Mutational analysis of a nanobody designed against a BrnT family toxin

The target is a bacterial BrnT family toxin: MVYKGRQITFEEACSTFFDDYAVTIEDIGHYDEQRLLTTGMSKDFRLLTVVWVESNDTFRLITAFEPTKDQQRRYEYAKRNS

The starting nanobody, numbered sequentially rather than by an antibody scheme, is: QVKLEESGGGLVQAGRSLRLSCAASEHISSLGLIGWFRQAPGKERESVAVIINKLGLSSYADSVKGRFTISRDNAKKTLYLQMNSLKPEDTAVYYCAAWSRSNGYGFSWGQGTQVTVSS

A model of the two together, with the target as the first chain:
């Protein structure tokens, strides 16, 4: 599976969850499902934002992309203050 | 680097079941991501089912949801894929693969096991 932009694979998107500095926030106001945004460093050494949802002990990746400036700043701030 | 070896593939009639096993050189719970991938001839490799140990969650491809179940046995260092209600479209080489931060920059892959589903 390939997500938007820079040919992001499912595997690379999932690798962001293993960045100790990854920042996860809730995407508020959306749907009957709880969407989450995780910004973290991938196994290929690029920062990614991953949109995902958790359901019934499973998860589903919705999309992944290069972070917005605000998402990148949030990540760097959290990393500096960890 | 973790070593992975798949087994349990074969020729099976549509509608039947098959269970794949993947023997790992490490405990499954010490790996970051581990799962099953497949590649049919002339097609790109796709994810089938994965476990992200840090999250304690599993993910399934839409095409196998409800039919396939991923599971693990940490004591036996073994990952399983239970494949029910098999369809000819499930025919592929199935690979076990794992990744963790300590493994460097890539996935560790098994050699693959062929699953062929006849109509």
């Amino acid at each position: 599976m390939v997500y938007k932009g820079r040919q992001i694979t499912f595997e690379e998107a999932c690798s962001t969850f293993f960045d100790d500095y990854a920042v996860t926030i809730e995407d508020i106001g959306h749907y009957d499902e709880q969407r989450l945004l995780t910004t973290g460093m991938s196994k290929d050494f690029r920062l990614l934002t991953v949109v995902w949802v958790e359901s019934n002990d499973t998860f589903r990746l919705i999309t992944a992309f290069e972070p917005t400036k605000d998402q990148q700043r949030r990540y760097e701030y959290a990393k500096r203050n960890s | 680097q973790v070593k992975l070896e798949e087994s349990g593939g074969g020729l099976v009639q549509a509608g039947r079941s098959l269970r794949l096993s993947c023997a790992a050189s490490e405990h499954i719970s010490s790996l970051g991501l581990i799962g099953w991938f497949r590649q049919a001839p002339g097609k790109e490799r796709e994810s089938v089912a994965v476990i992200i140990n840090k999250l304690g969650l599993s993910s399934y491809a839409d095409s196998v949801k409800g039919r396939f179940t991923i599971s693990r046995d940490n004591a036996k260092k073994t990952l399983y894929l239970q494949m029910n209600s098999l369809k000819p479209e499930d025919t592929a080489v199935y690979y076990c693969a794992a990744w963790s931060r300590s493994n460097g920059y890539g996935f560790s892959w098994g050699q693959g096991t062929q699953v062929t589903v006849s109509s």

All structures and binding effects described here are computed, and none has been measured in a laboratory.

With G32L in CDR1, the binder is predicted to bind about as well as before. The glycine only grazes target F18, whereas leucine rests against the ring. However, binder K54 and R101 lose their packing with F18, and binder L57 leaves target T58, which may cancel the gain. The starting design remains the running best.

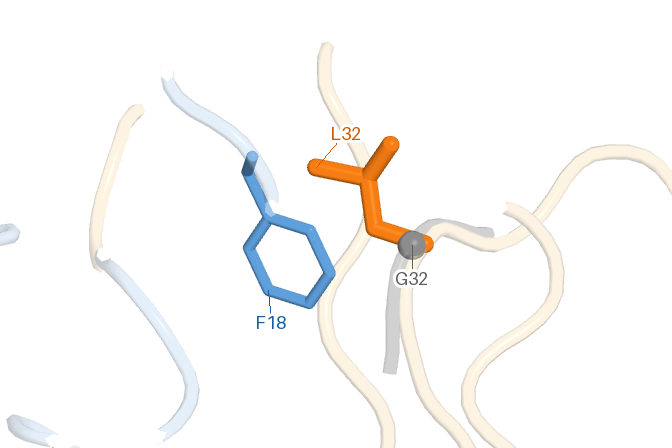
G32L beside target F18, with the old residue in gray, the new side chain in orange and the target in blue. Here and below, any dashes link polar atoms that lie close in one sampled model; some don't hold up in repeat predictions, and the text doesn't count them.

The G32T, S58D, F107P variant is expected to bind far worse and is set aside. In the running best, CDR2 residue S58 pairs its backbone with target D57 and F59, and CDR3 residue F107 lies against target E11 and K43. The variant cannot be placed reliably, so any cause is inferred: aspartate brings a negative charge near target D57, and proline removes a ring while constraining the loop.

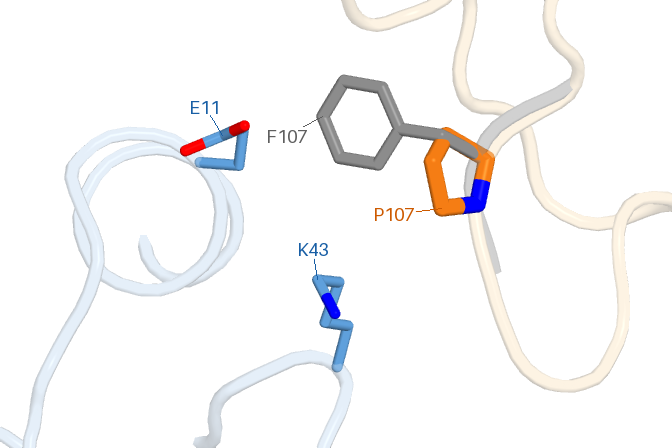
F107P with target E11 and K43, overlaid on the earlier design's pose.

The modelled consequence of L33N, V50W and S58T is greatly weakened binding, and they are not kept. Binder L33 in CDR1 normally touches target C14 and F18, while V50 in CDR2 meets target F10. A polar asparagine may suit this nonpolar surface poorly and tryptophan may crowd it, but no dependable structure supports either reading.

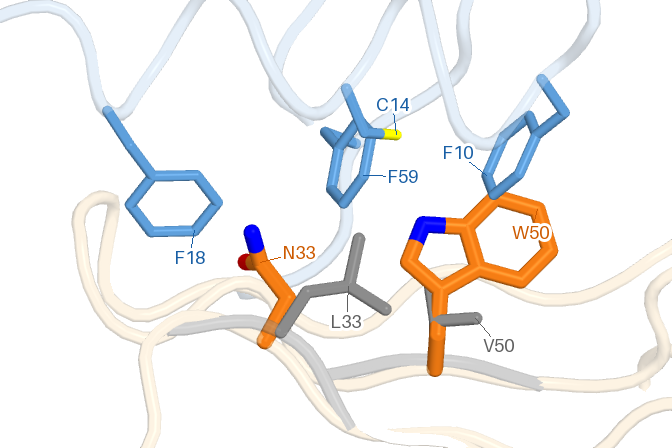
V50W and L33N with target F10, C14, F18 and F59, superimposed on the earlier pose.

When I52L, L57M and S58I are introduced into CDR2, predicted binding is weakened, so the running best stands. Binder I52 sits among target C14, F17, F18 and F59, and binder L57 lies along target E54, D57, T58 and F59. Both replacements stay hydrophobic, so altered shape or the bulkier residue at 58 could be responsible, although the new contacts are uncertain.

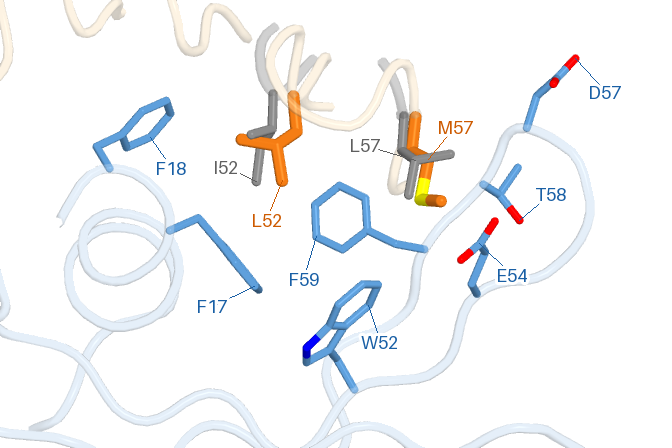
L57M and I52L with target F17, F18, W52, E54, D57, T58 and F59.

The model suggests that G32L, L57K and Y105G together enhance recognition of the target. Binder K57 keeps the leucine's contacts and adds a salt bridge to target E54 and hydrogen bonds to the backbone of target S55 and N56. Lysine plausibly suits this acidic region because its hydrocarbon stem can pack while its charged tip bonds.

Binder L32 meets target F18 and binder L55 gains target F59, while position 105 in CDR3 gives up target F45 and binder R101 loses its packing with F18. Since G32L alone is neutral, the gain probably depends on another mutation or on the combination. All three are carried forward.

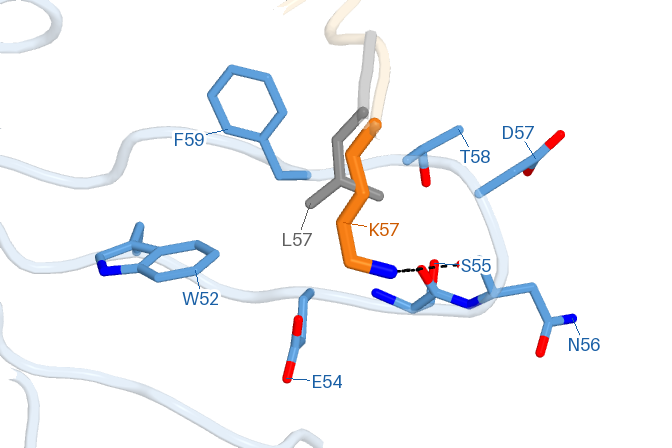
L57K with target W52 and the stretch from E54 to F59.

If L32F, S58N and S59I are made in this new running best, computed binding drops sharply, and the variant is discarded. Binder S59 touches target F59 and hydrogen-bonds to its backbone, beside the pairing made by S58. Isoleucine lacks the serine hydroxyl, and phenylalanine at 32 may crowd target F18, but the bound arrangement is unresolved.

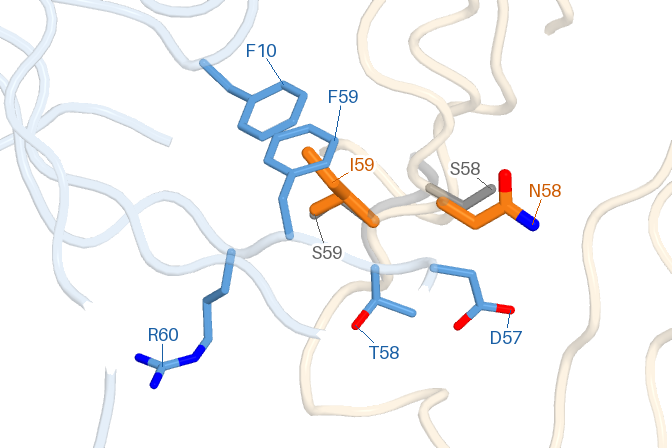
S59I and S58N with target F10 and D57 to R60, placed on the earlier pose.

With K54S, K57R and S59Y in CDR2, the binder is predicted to bind much worse, and none is retained. Binder K54 only brushes target F17, D19 and D20 in this design, so the other sites seem likelier causes. Arginine may not reproduce the bonds of K57, and tyrosine may not fit beside target F59. No trustworthy complex is available to check this.

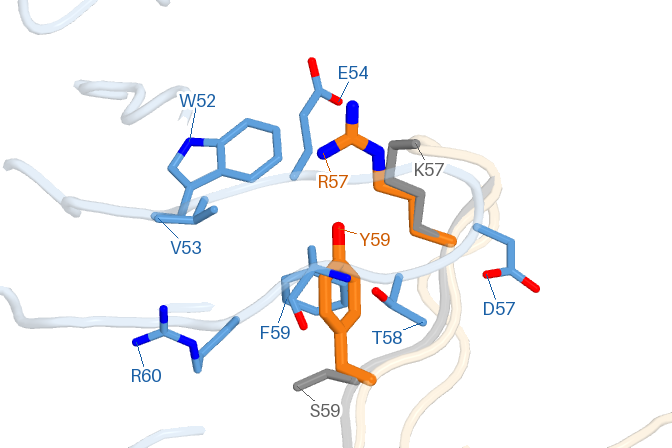
K57R and S59Y with target W52, E54, D57, F59 and R60, overlaid on the earlier pose.

The L33I, L55F, F107K variant binds far worse in the model and is dropped. Binder L55 in CDR2 nestles against target F17, W52 and F59, where a rigid ring may be too large. Isoleucine also changes the branching beside target C14 and F18, and lysine puts a like charge near target K43. With the variant's position uncertain, these remain possibilities.

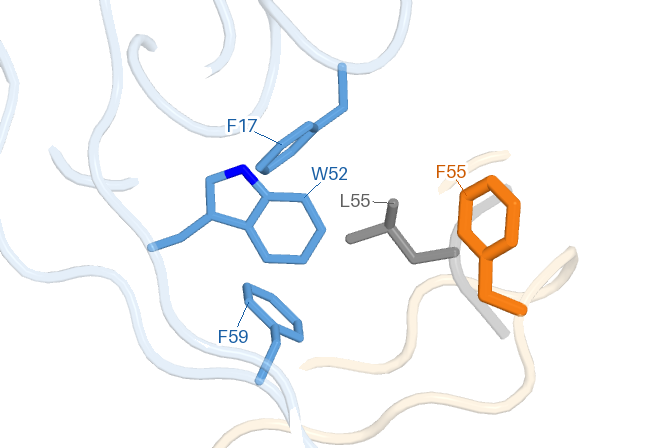
L55F with target F17, W52 and F59, superimposed on the earlier pose.

The predicted consequence of I52N, W99M and G105R is greatly strengthened binding. Where glycine makes no lasting contact, binder R105 lies against target F18 and K43 and hydrogen-bonds to the backbone of target S15, M41 and S42. Its flat guanidinium group is well suited to donating bonds to backbone carbonyls.

Also in CDR3, M99 keeps the tryptophan's contacts with target S15 and F18 and trades K43 for C14. Binder N52 retains target F18 and F59 but releases C14 and F17. Binder R101 gains a hydrogen bond to the F18 backbone, while binder K57 and F107 lose target F59 and K43, respectively. Arginine looks the likeliest contributor, though this variant does not isolate it. All three mutations join the running best.

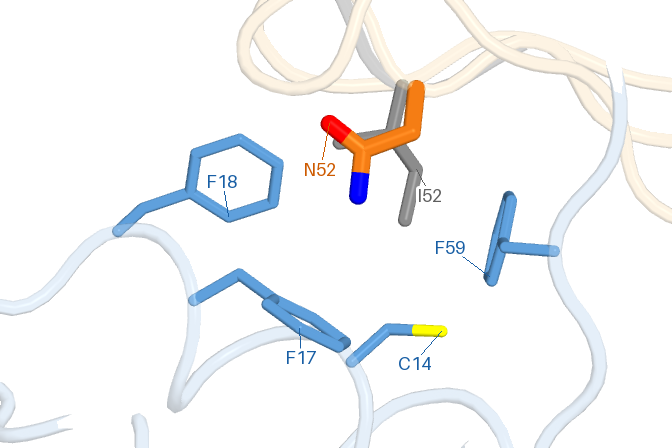
I52N with target C14, F17, F18 and F59.

When N53Q is introduced into CDR2, predicted binding improves, and the mutation is kept. Neither side chain holds a contact with the target. Elsewhere, binder M99 reaches target E11 and binder F107 forms a backbone hydrogen bond to it, while binder R45 loses its salt bridge to the same residue. The effect appears indirect, and the contacts do not show how it arises.

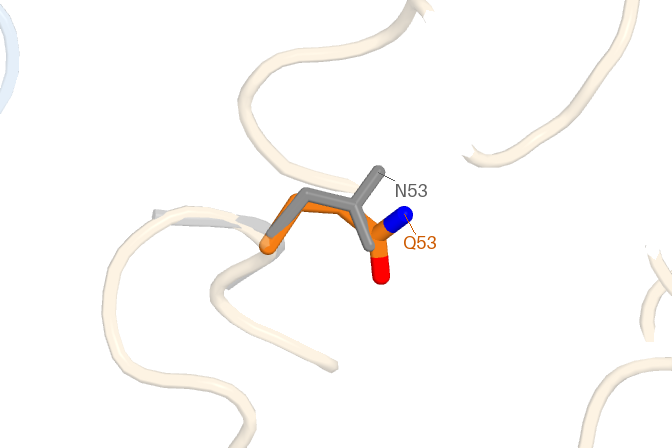
N53Q, with no target residue near enough to be drawn.

The model suggests that L32M, K54Y and F107K strongly hinder recognition, leaving the running best unchanged. Binder L32 and K54 both touch target F18 here, K54 also bonds to the backbone of target F17, and binder F107 engages target E11. The variant has no well-defined placement, and disturbance of any of these contacts could account for the loss.

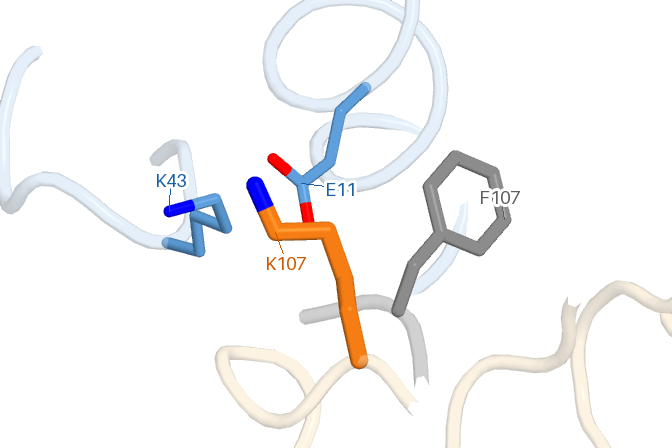
F107K with target E11 and K43, placed on the earlier pose.

If L32F, K57H and S58A are made, expected binding falls steeply, and they are not adopted. Histidine is shorter than lysine and mostly uncharged, so it may miss the backbone of target S55 and N56. Alanine could in principle preserve the backbone pairing at 58, but the complex is too uncertain to clear either it or the larger residue at 32.

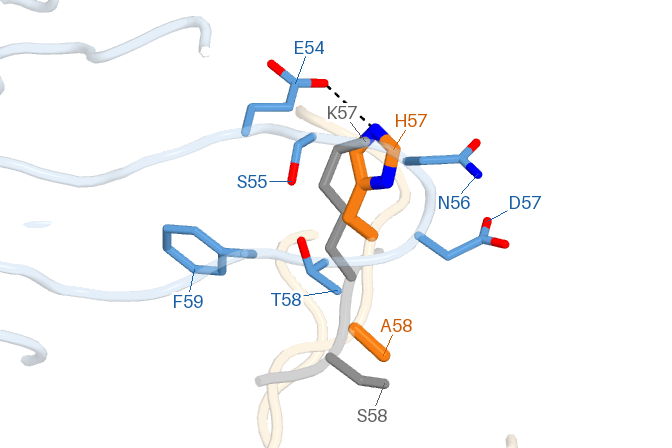
K57H and S58A with the target stretch from E54 to F59.

With N52F, S58M and R105N in place, the binder is predicted to bind far worse, and the variant is rejected. Asparagine at 105 is probably too short to span target S15, M41 and S42, while the other mutations add bulk near target F59. The model settles on no reliable binding mode.

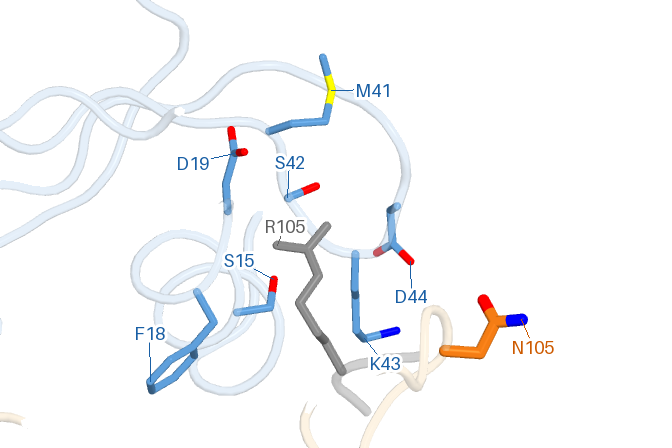
R105N with target S15, F18, M41, S42 and K43, overlaid on the earlier pose.

The N52H, R101G, G106E variant is computed to bind much worse and is not carried forward. Glycine removes the CDR3 arginine that forms a salt bridge with target D20 and bonds to the F18 backbone. Glutamate at 106 adds a negative charge near target E11, and histidine enlarges the residue beside target F18 and F59. The resulting contacts cannot be assigned with confidence.

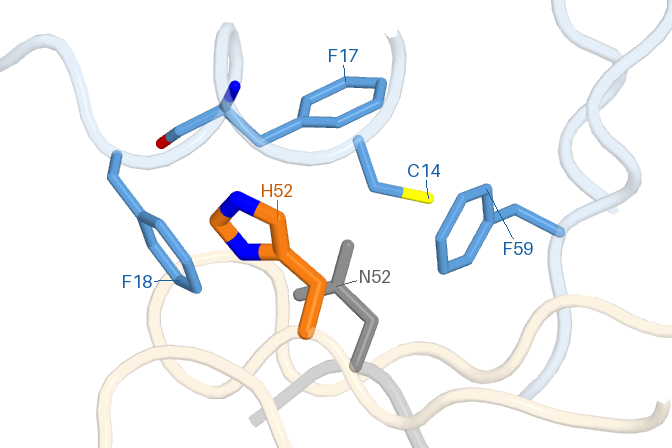
N52H with target C14, F17, F18 and F59.

The modelled consequence of L33Y, S58R and S59V is a large loss of binding, so the running best holds. Tyrosine may overfill the space by target C14 and F18, arginine may be repelled by target R60, and valine offers no hydroxyl to the backbone of target F59. These inferences rest on the old contacts, since the new geometry is unclear.

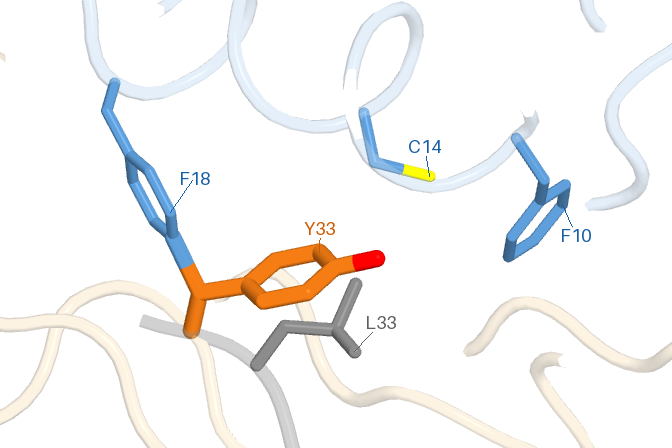
L33Y with target F10, C14 and F18.

When R105Y alone is introduced, predicted binding is greatly weakened, and arginine is retained. Tyrosine still touches target F18 but loses K43 and the hydrogen bonds to target S15, M41 and S42. Binder M99 also parts from target E11 and C14, and framework residue F37 from target F10. Contact with F18 apparently cannot replace the arginine's polar network.

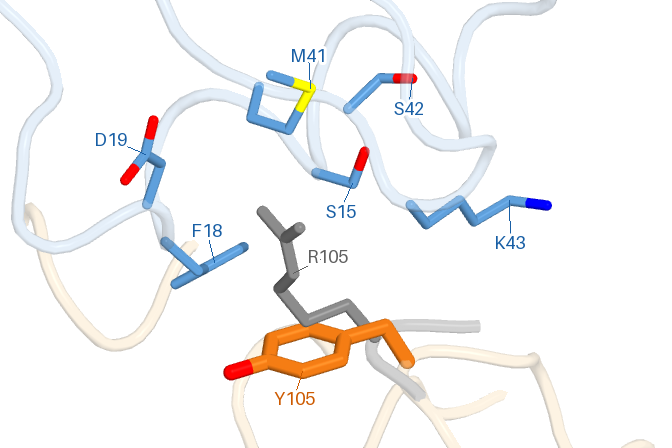
R105Y with target S15, F18, D19, M41, S42 and K43.

The model suggests that R105K severely hinders recognition, and it is not kept. Lysine touches target F18 and bonds to its backbone, but forfeits target S15, M41, S42 and K43. Binder N52 loses target F18, and binder M99 loses target E11 and C14. New contacts from binder F37 and R45 to target E11, and from binder F107 to target K43, do not compensate. Because charge is conserved, the arginine's reach and bonding geometry seem to be what matter.

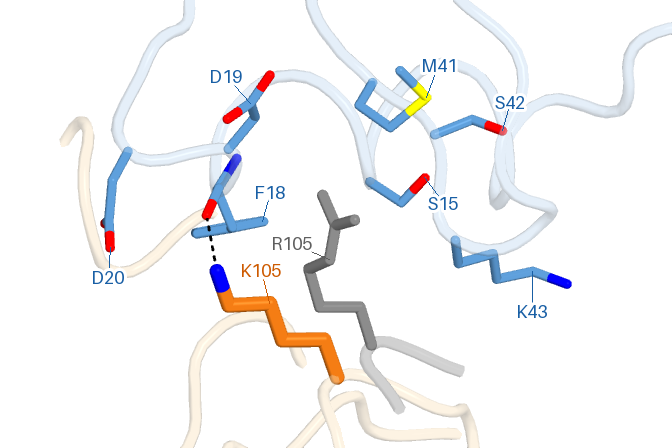
R105K with target S15, F18, D20, M41, S42 and K43.

The best design overall carries G32L, I52N, N53Q, L57K, W99M and Y105R, the last reached by way of glycine. It is predicted to bind far better than the starting nanobody, with a confidently modelled interface.

Its sequence is: QVKLEESGGGLVQAGRSLRLSCAASEHISSLLLIGWFRQAPGKERESVAVINQKLGKSSYADSVKGRFTISRDNAKKTLYLQMNSLKPEDTAVYYCAAMSRSNGRGFSWGQGTQVTVSS

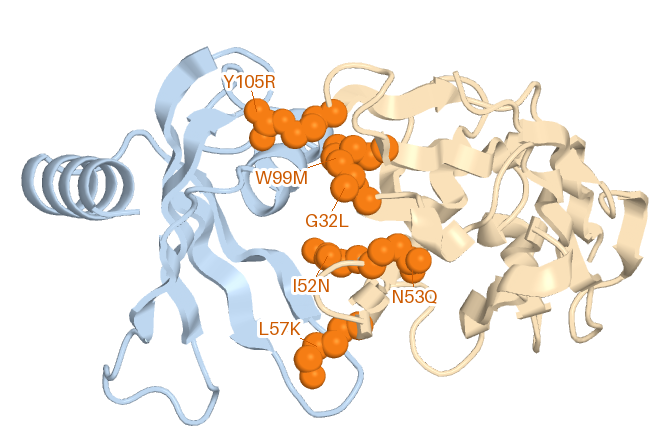
The final complex, with the target in pale blue, the binder in pale orange and side chains that differ from the start as orange spheres.

The predictions favor a binder that covers the target's nonpolar surface around F10, C14, F18 and F59 and hydrogen-bonds to the nearby backbone. The clearest preference is arginine at binder position 105, bridging target S15, M41 and S42, where neither lysine nor tyrosine substitutes. Glutamine at 53 also helps on its own, despite making no steady contact.

The remaining preferences rest on contacts and grouped mutations. Medium-sized hydrophobic residues at binder positions 33, 50, 55 and 99 provide the cover, alongside N52 and with F107 against target E11. Binder K57 suits the acidic stretch from target E54 to D57, binder K54 reaches the backbone of target F17, and binder R101 pairs with target D20. Serines at 58 and 59 hold the target backbone around F59, and every variant altering either is predicted to bind worse, though always alongside other mutations. With the same caution, the predictions favor avoiding aromatic bulk at binder positions 32, 33, 50, 52 and 55, lysine or proline at 107, and removal of the arginine at 101.